# Substitutions in a minibinder against a pectinesterase inhibitor domain

The target was a pectinesterase inhibitor domain containing protein from Cannabaceae.

Target sequence: MDAPNSHKILSFLALFLLFFLCSTSRPTKAAPQQVVENICKETISYARCIEALGSDPRTKLAENLKALAKISLDLAINNAKDSLAFIKNLLKKKNVRSRSNTGLALIQCSASYQGAIASFKSARTELHEDAMTANYDVKTVVDNADSCDNEMVSRNVRIPLISLRNDQLRLYSSIGYVITNKL

Starting binder: MRGGGSRRRRRRRVRRRRRKRRLLQEAAQAFSKLMDAMDRNRRNGGDDDDDDEVRRAEKRFRREAKDFKDDDDEDDDDADLVADMLAKLQ

Predicted structure:
């Protein structure tokens, strides 16, 4: 009766695990991943912050907080532009009249997203010269998200996809705020 | 040493951008109030108080829309929303 050769199998697995752990646990200087984790701990959502910054391959190569701030603002601008396009497309549908509660809520949300895009662009422009201006401008984006949500509530309009986009806007505002506050 | 001129120009640009963003929000809110006032006037048969409300709300919206357009006439290719609101009033 031959026993299984578990010694060799366990030996290969142990060597693989040791090699893998050794290879992945040797940062020689402040690793971009550790910086991202530290930033995301201070944001409104750690998990969503990690997902957002990690979605951009430039994040792994960010050498300092200014580079990370620029990446976060690029992502924020692109996300807000996509959301504005979504809202504008809803406004163009034949069953949405501009004087209806839905139409008026979407008009206000369009203005909110144009304001948010301008605020993120202003923060990016000022990033190298005036971190306090950038910090203030990203923080004001929360007011844009609130304005859109409040108009929908006031008019008894429920569009869950816009509500989700408003929460994403708040996330990017929080990320930019935390990073620019440390510059 | 004199760095004040460059810093003052930057501060004016920042204030101008922030003002433009505020004016956009105010124009959208004024449009919303105008639309509500016009709807109340239509439902109520257009009595003198409702007519006055519409007139004041339209004056407010047109002033906010004008201030938005006059405040920054450069490089805002994304901000045609005020023009769209004015067109919907026609």
């Amino acid at each position: 009766m031959d026993a299984p050769n578990s010694h060799k199998i366990l030996s290969f697995l142990a060597l693989f695990l040791l090699f893998f752990l050794c290879s992945t646990s040797r940062p020689t200087k402040a690793a971009p991943q550790q910086v991202v984790e530290n930033i995301c701990k201070e944001t409104i959502s750690y998990a969503r912050c990690i997902e957002a910054l990690g979605s951009d391959p430039r994040t792994k190569l960010a050498e300092n907080l200014k580079a990370l701030a620029k990446i976060s603002l690029d992502l924020a601008i692109n996300n807000a532009k996509d959301s504005l396009a979504f809202i504008k497309n809803l406004l163009k549908k034949k069953n949405v009249r501009s004087r209806s509660n839905t139409g008026l809520a979407l008009i206000q949300c369009s203005a909110s997203y144009q304001g948010a895009i301008a605020s993120f662009k202003s923060a990016r422009t000022e990033l190298h010269e005036d971190a306090m201006t950038a910090n203030y401008d990203v923080k004001t984006v929360v007011d844009n998200a609130d304005s859109c949500d409040n108009e929908m509530v006031s008019r008894n309009v429920r569009i869950p996809l816009i509500s989700l986009r408003n929460d994403q806007l708040r996330l990017y505002s929080s990320i930019g705020y935390v990073i620019t506050n440390k510059l | 040493m004199r760095g004040g001129g460059s810093r003052r120009r930057r501060r004016r640009r920042v204030r101008r951008r922030r003002r433009k963003r505020r004016l956009l929000q105010e124009a959208a809110q004024a449009f919303s109030k105008l639309m509500d006032a016009m709807d109340r006037n239509r439902r109520n048969g257009g009595d003198d108080d409702d007519d006055d409300e519409v007139r004041r709300a339209e004056k407010r919206f047109r002033r906010e829309a004008k201030d938005f357009k006059d405040d920054d006439d450069e490089d805002d290719d994304d901000a045609d929303l005020v023009a769209d609101m004015l067109a919907k009033l026609q």

Every structure and binding outcome here came from computation, not experiment.

## Along the binder's helix 1

In trial 1, the binder carrying M35F showed a predicted loss of affinity compared with the starting design. Met35 on helix 1 lay against the target's Arg99 and Leu104, and so did phenylalanine. The contacts did not explain the loss, though a rigid ring may have fitted less well than a flexible chain.

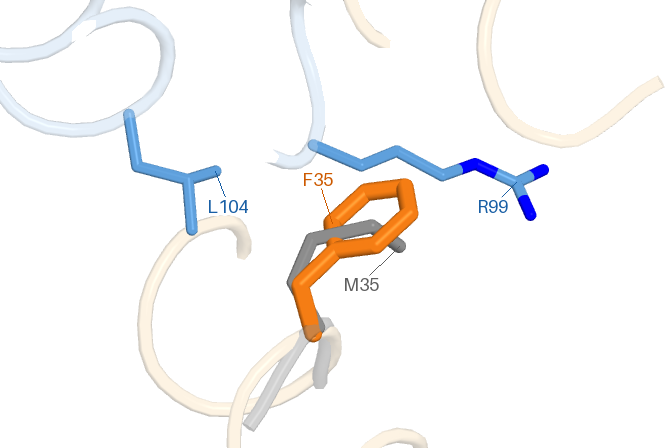
M35F beside target Arg99 and Leu104, with the old side chain gray, the new one orange and target residues blue. Here and below, any dashes link polar atoms that lie close in one sampled model; the description keeps to bonds found in a majority of the models.

With R21Y in place, the binder was predicted to bind far worse. Arg21 had rested against the target's Gly115, Ala118 and Ser119, with a hydrogen bond to Ser119 and a salt bridge to Asp137. Tyrosine kept only the Gly115 contact and hydrogen-bonded to target Asn144. Binder Arg17 also lost its salt bridge to target Glu126, and binder Gln25 its hydrogen bond to the target's Ala111 backbone, suggesting that the bulky ring unsettled neighboring turns.

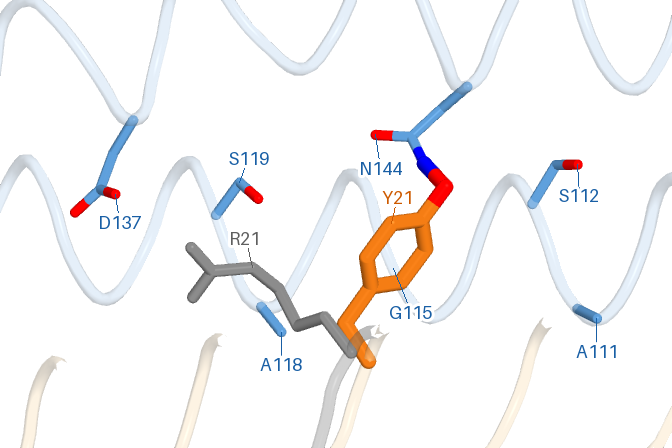
R21Y among target Gly115, Ala118, Ser119, Asp137 and Asn144.

When R18N was made, modelled recognition of the target deteriorated sharply. Arg18 had lain against target Tyr136 and paired with Asp137, whereas asparagine could not be placed reliably. A short, neutral amide probably lacked both the reach and the charge for this site. The starting design remained the current lead.

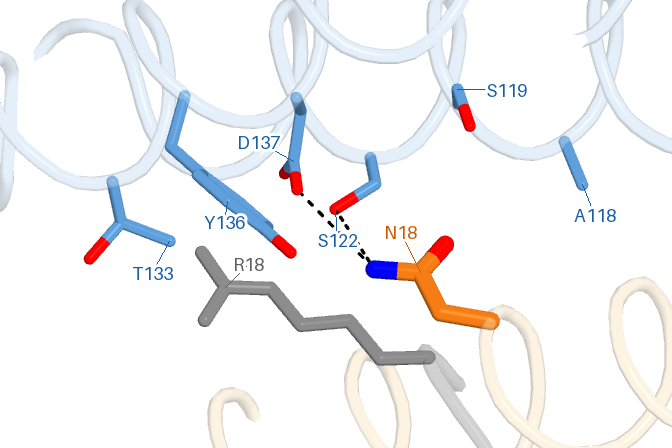
R18N near target Thr133, Tyr136 and Asp137.

## Around the target's Arg99 and Ile107

Once D84F was made, the binder was expected to grip more tightly than the current lead. Asp84 on helix 3 had no stable target contact, while phenylalanine reached the target's Ser98 and Ile107. The ring likely buried nonpolar surface that a carboxylate could not use. This substitution was carried forward.

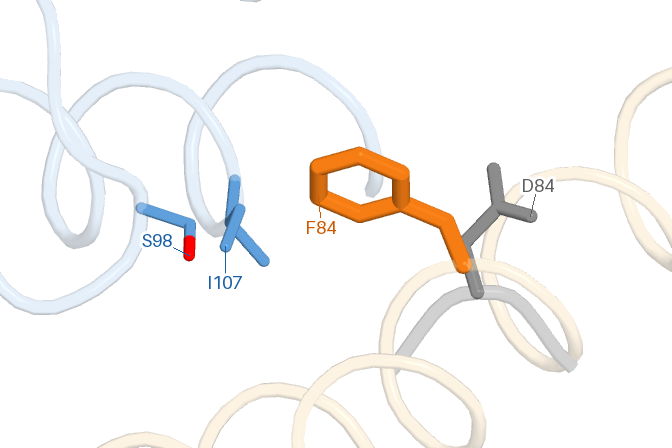
D84F beside target Ser98 and Ile107.

In trial 5, R42E kept predicted binding steady. Arg42 on helix 1 had no lasting partner on the target. Glutamate formed a salt bridge with target Arg99, as did binder Asp39, but binder Lys88 lost its backbone hydrogen bond to that arginine. The changes may have cancelled, and the substitution was not kept.

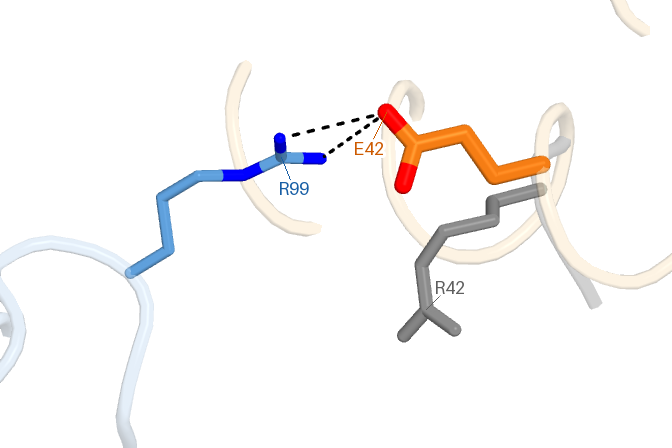
R42E beside target Arg99.

Compared with the current lead, the binder carrying S32L showed a computed gain in affinity. Ser32 on helix 1 had hydrogen-bonded to target Arg155. Leucine instead nestled against the target's Leu104, Ile107 and Glu151, while binder Gln29 gained hydrogen bonds to target Gln108 and Glu151. Covering the hydrophobic patch, together with those new bonds, apparently outweighed the lost one. S32L joined D84F in the current lead.

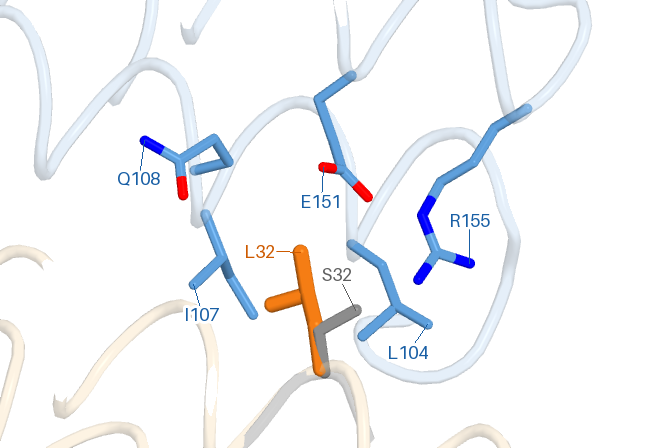
S32L among target Leu104, Ile107, Gln108, Glu151 and Arg155.

## The target's acidic stretch

With R10E in place, predicted binding was far worse. Arg10, early in helix 1, had touched the target's Glu126 and Glu129 and formed a salt bridge with Glu126. Glutamate touched only target Thr125, and binder Arg17 lost its bonds to target Ser122 and Glu126. Repulsion between like charges was the likely cause.

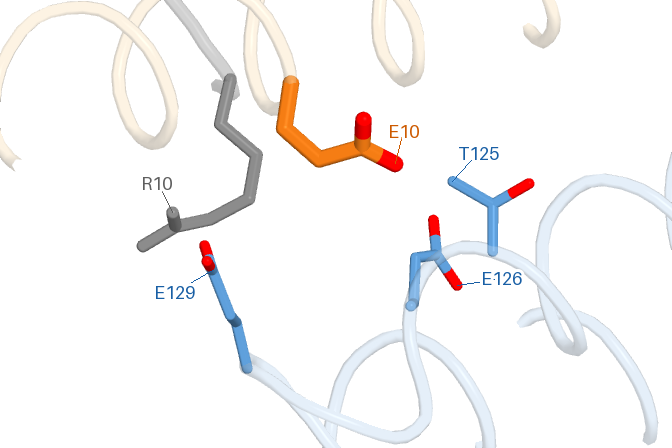
R10E near target Thr125, Glu126 and Glu129.

When R18M was made, recognition was predicted to deteriorate. Methionine touched target Ser119 in place of Tyr136 and Asp137. Binder Arg10 gained a salt bridge to target Glu129, but binder Arg17 lost its own to Glu126, and binder Val14 shifted from target Thr133 to Thr125. Together with R18N, this suggested that length alone could not replace arginine's charged tip, and Arg18 stayed.

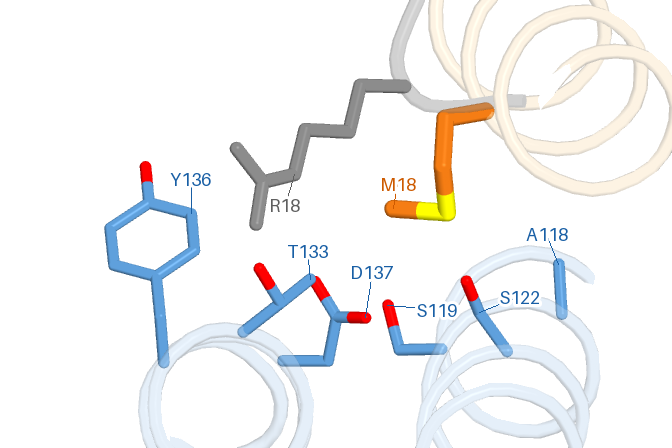
R18M near target Ser119, Thr133, Tyr136 and Asp137.

## The binder's loop and helices 1 and 3

Once D77S was made, the binder was expected to grip about as tightly as the current lead. Asp77, in a loop, had only grazed target Gln114, and serine made no persistent contact. There was probably little to lose, and the substitution was not kept.

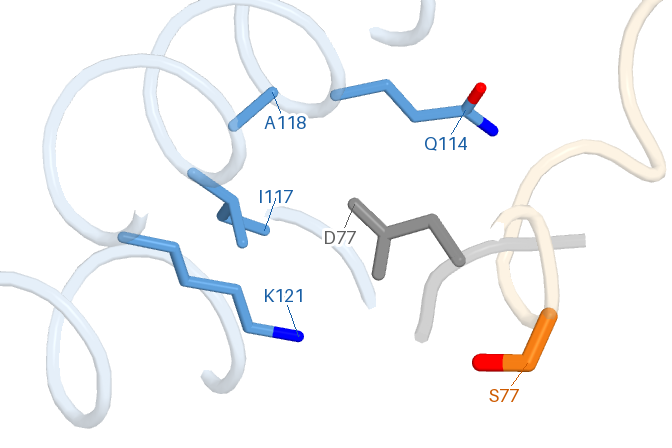
D77S near target Gln114, Ile117, Ala118 and Lys121.

In trial 10, M85K lowered predicted binding. Like Met85 on helix 3, lysine touched target Ile107, but binder Phe84 lost its contact with that residue. The binder's Gln25 and Lys88 also lost packing against target Ala111 and Ser98, respectively. A charge at the hydrophobic patch seemed to disturb the surrounding fit.

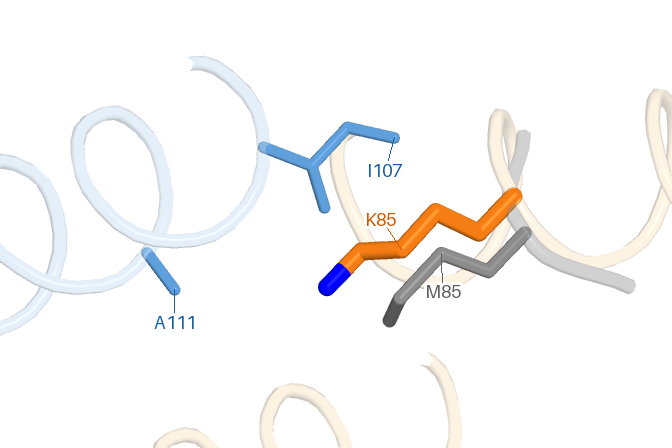
M85K beside target Ile107 and Ala111.

With R10Y in place, the binder was predicted to bind about the same. Tyrosine traded arginine's contacts with target Glu126 and Glu129 for packing and a hydrogen bond with Asp130, and binder Val14 lost touch with target Glu126. Set beside R10E, this implied that position 10 could accept a neutral hydrogen-bond donor but not an acid. The current lead kept Arg10.

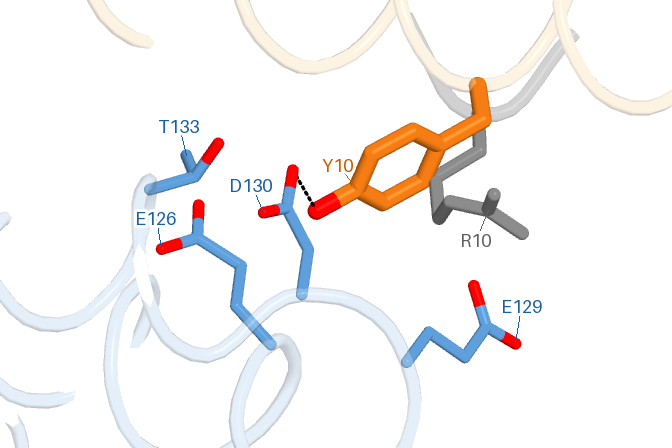
R10Y among target Glu126, Glu129, Asp130 and Thr133.

When M35L was made, computed recognition deteriorated greatly. Leucine met the target's Arg99 and Leu104 just as methionine had, so the contacts again offered no explanation. Since both an aromatic and a branched replacement fared worse, the site may have depended on methionine's slender, flexible shape more than on hydrophobicity alone.

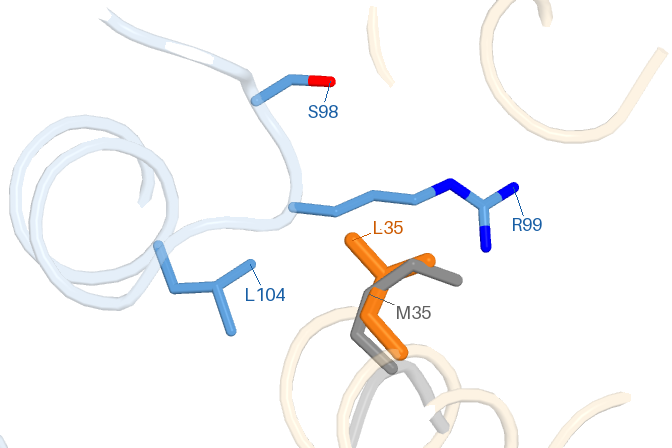
M35L beside target Ser98, Arg99 and Leu104.

Once M38F was made, the modelled grip was about as tight as the current lead's. Both Met38 on helix 1 and its replacement only brushed target Arg99, so the ring probably had little surface to bury. Met38 stayed.

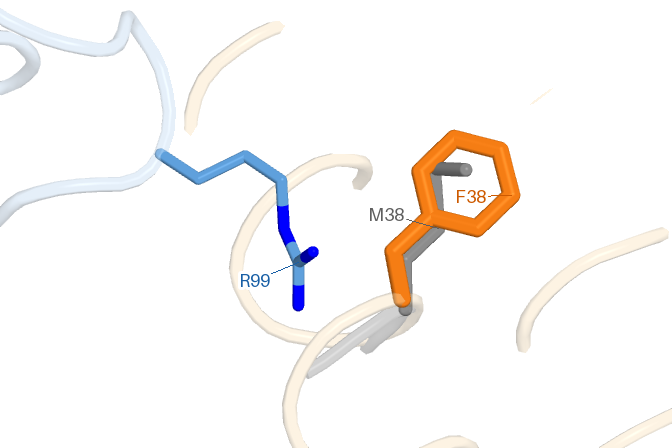
M38F near target Arg99.

In trial 14, D78H left predicted binding steady. Asp78 in the loop had skimmed target Gln114, and histidine made fuller contact with it. That apparently peripheral contact added little, and the substitution was not carried forward.

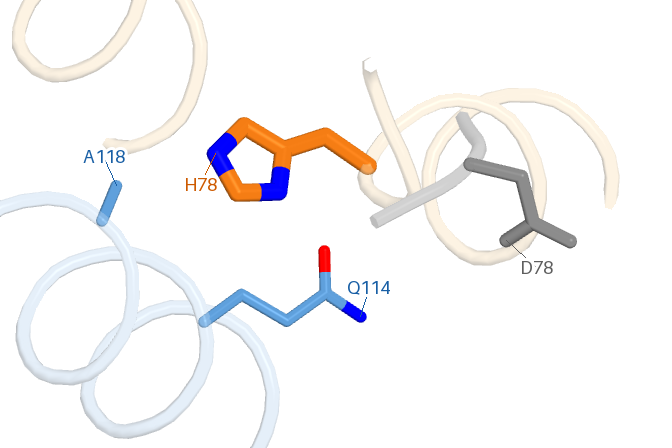
D78H near target Gln114 and Ala118, with the old binder laid onto the new pose.

Compared with the current lead, the binder carrying R21N showed essentially no change in predicted affinity. Asparagine kept the contact with target Ala118 but lost the bonds to Ser119 and Asp137. Elsewhere on helix 1, Arg7 gained a salt bridge to target Glu129, while Arg10, Val14 and Arg17 shifted or lost packing. The new bridge may have compensated, and the result suggested that R21Y had suffered more from bulk than from lost charge. Arg21 was retained.

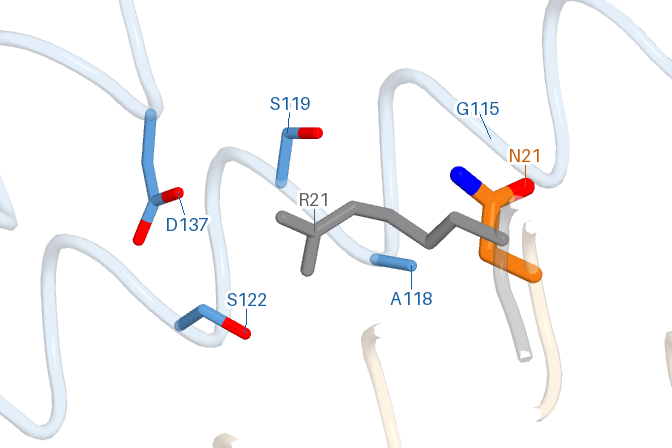
R21N among target Gly115, Ala118, Ser119, Ser122 and Asp137.

With K88R in place, expected binding was about the same. Binder Lys88 on helix 3 had touched target Ser98 and made a backbone hydrogen bond with Arg99. Arginine kept the Ser98 contact and hydrogen-bonded to that residue instead, plausibly an even exchange, and the current lead stood.

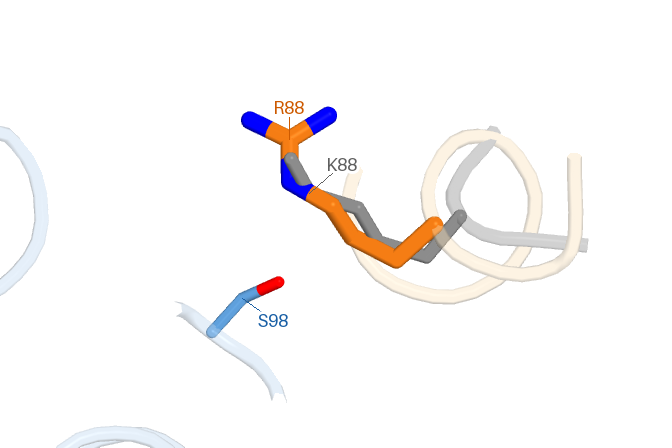
K88R beside target Ser98.

## The whole interface

The best design carried S32L and D84F. It was predicted to bind far better than the start, with a confidently modelled interface.

Final binder: MRGGGSRRRRRRRVRRRRRKRRLLQEAAQAFLKLMDAMDRNRRNGGDDDDDDEVRRAEKRFRREAKDFKDDDDEDDDDADLVAFMLAKLQ

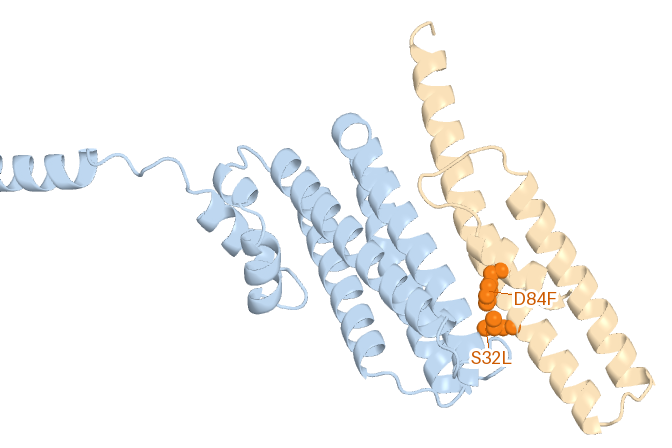
The final complex, with the target pale blue, the binder pale orange and the S32L and D84F side chains as orange spheres.

The predictions favored hydrophobic cover around the target's Leu104 and Ile107: leucine at binder position 32, phenylalanine at 84, and methionine at 35 and 85. Toward the target's Glu126 and Asp137, they favored a basic face on helix 1, above all Arg18. Binder Arg17 was never substituted, but its salt bridge to target Glu126 vanished in several poorer variants. Position 10 tolerated tyrosine and position 21 asparagine, while the substitutions tried at 38, 42, 77, 78 and 88 made little difference.

In the binder, the predictions argued against an acid at 10, neutral replacements at 18, a bulky ring at 21, lysine at 85, and leucine or phenylalanine at 35.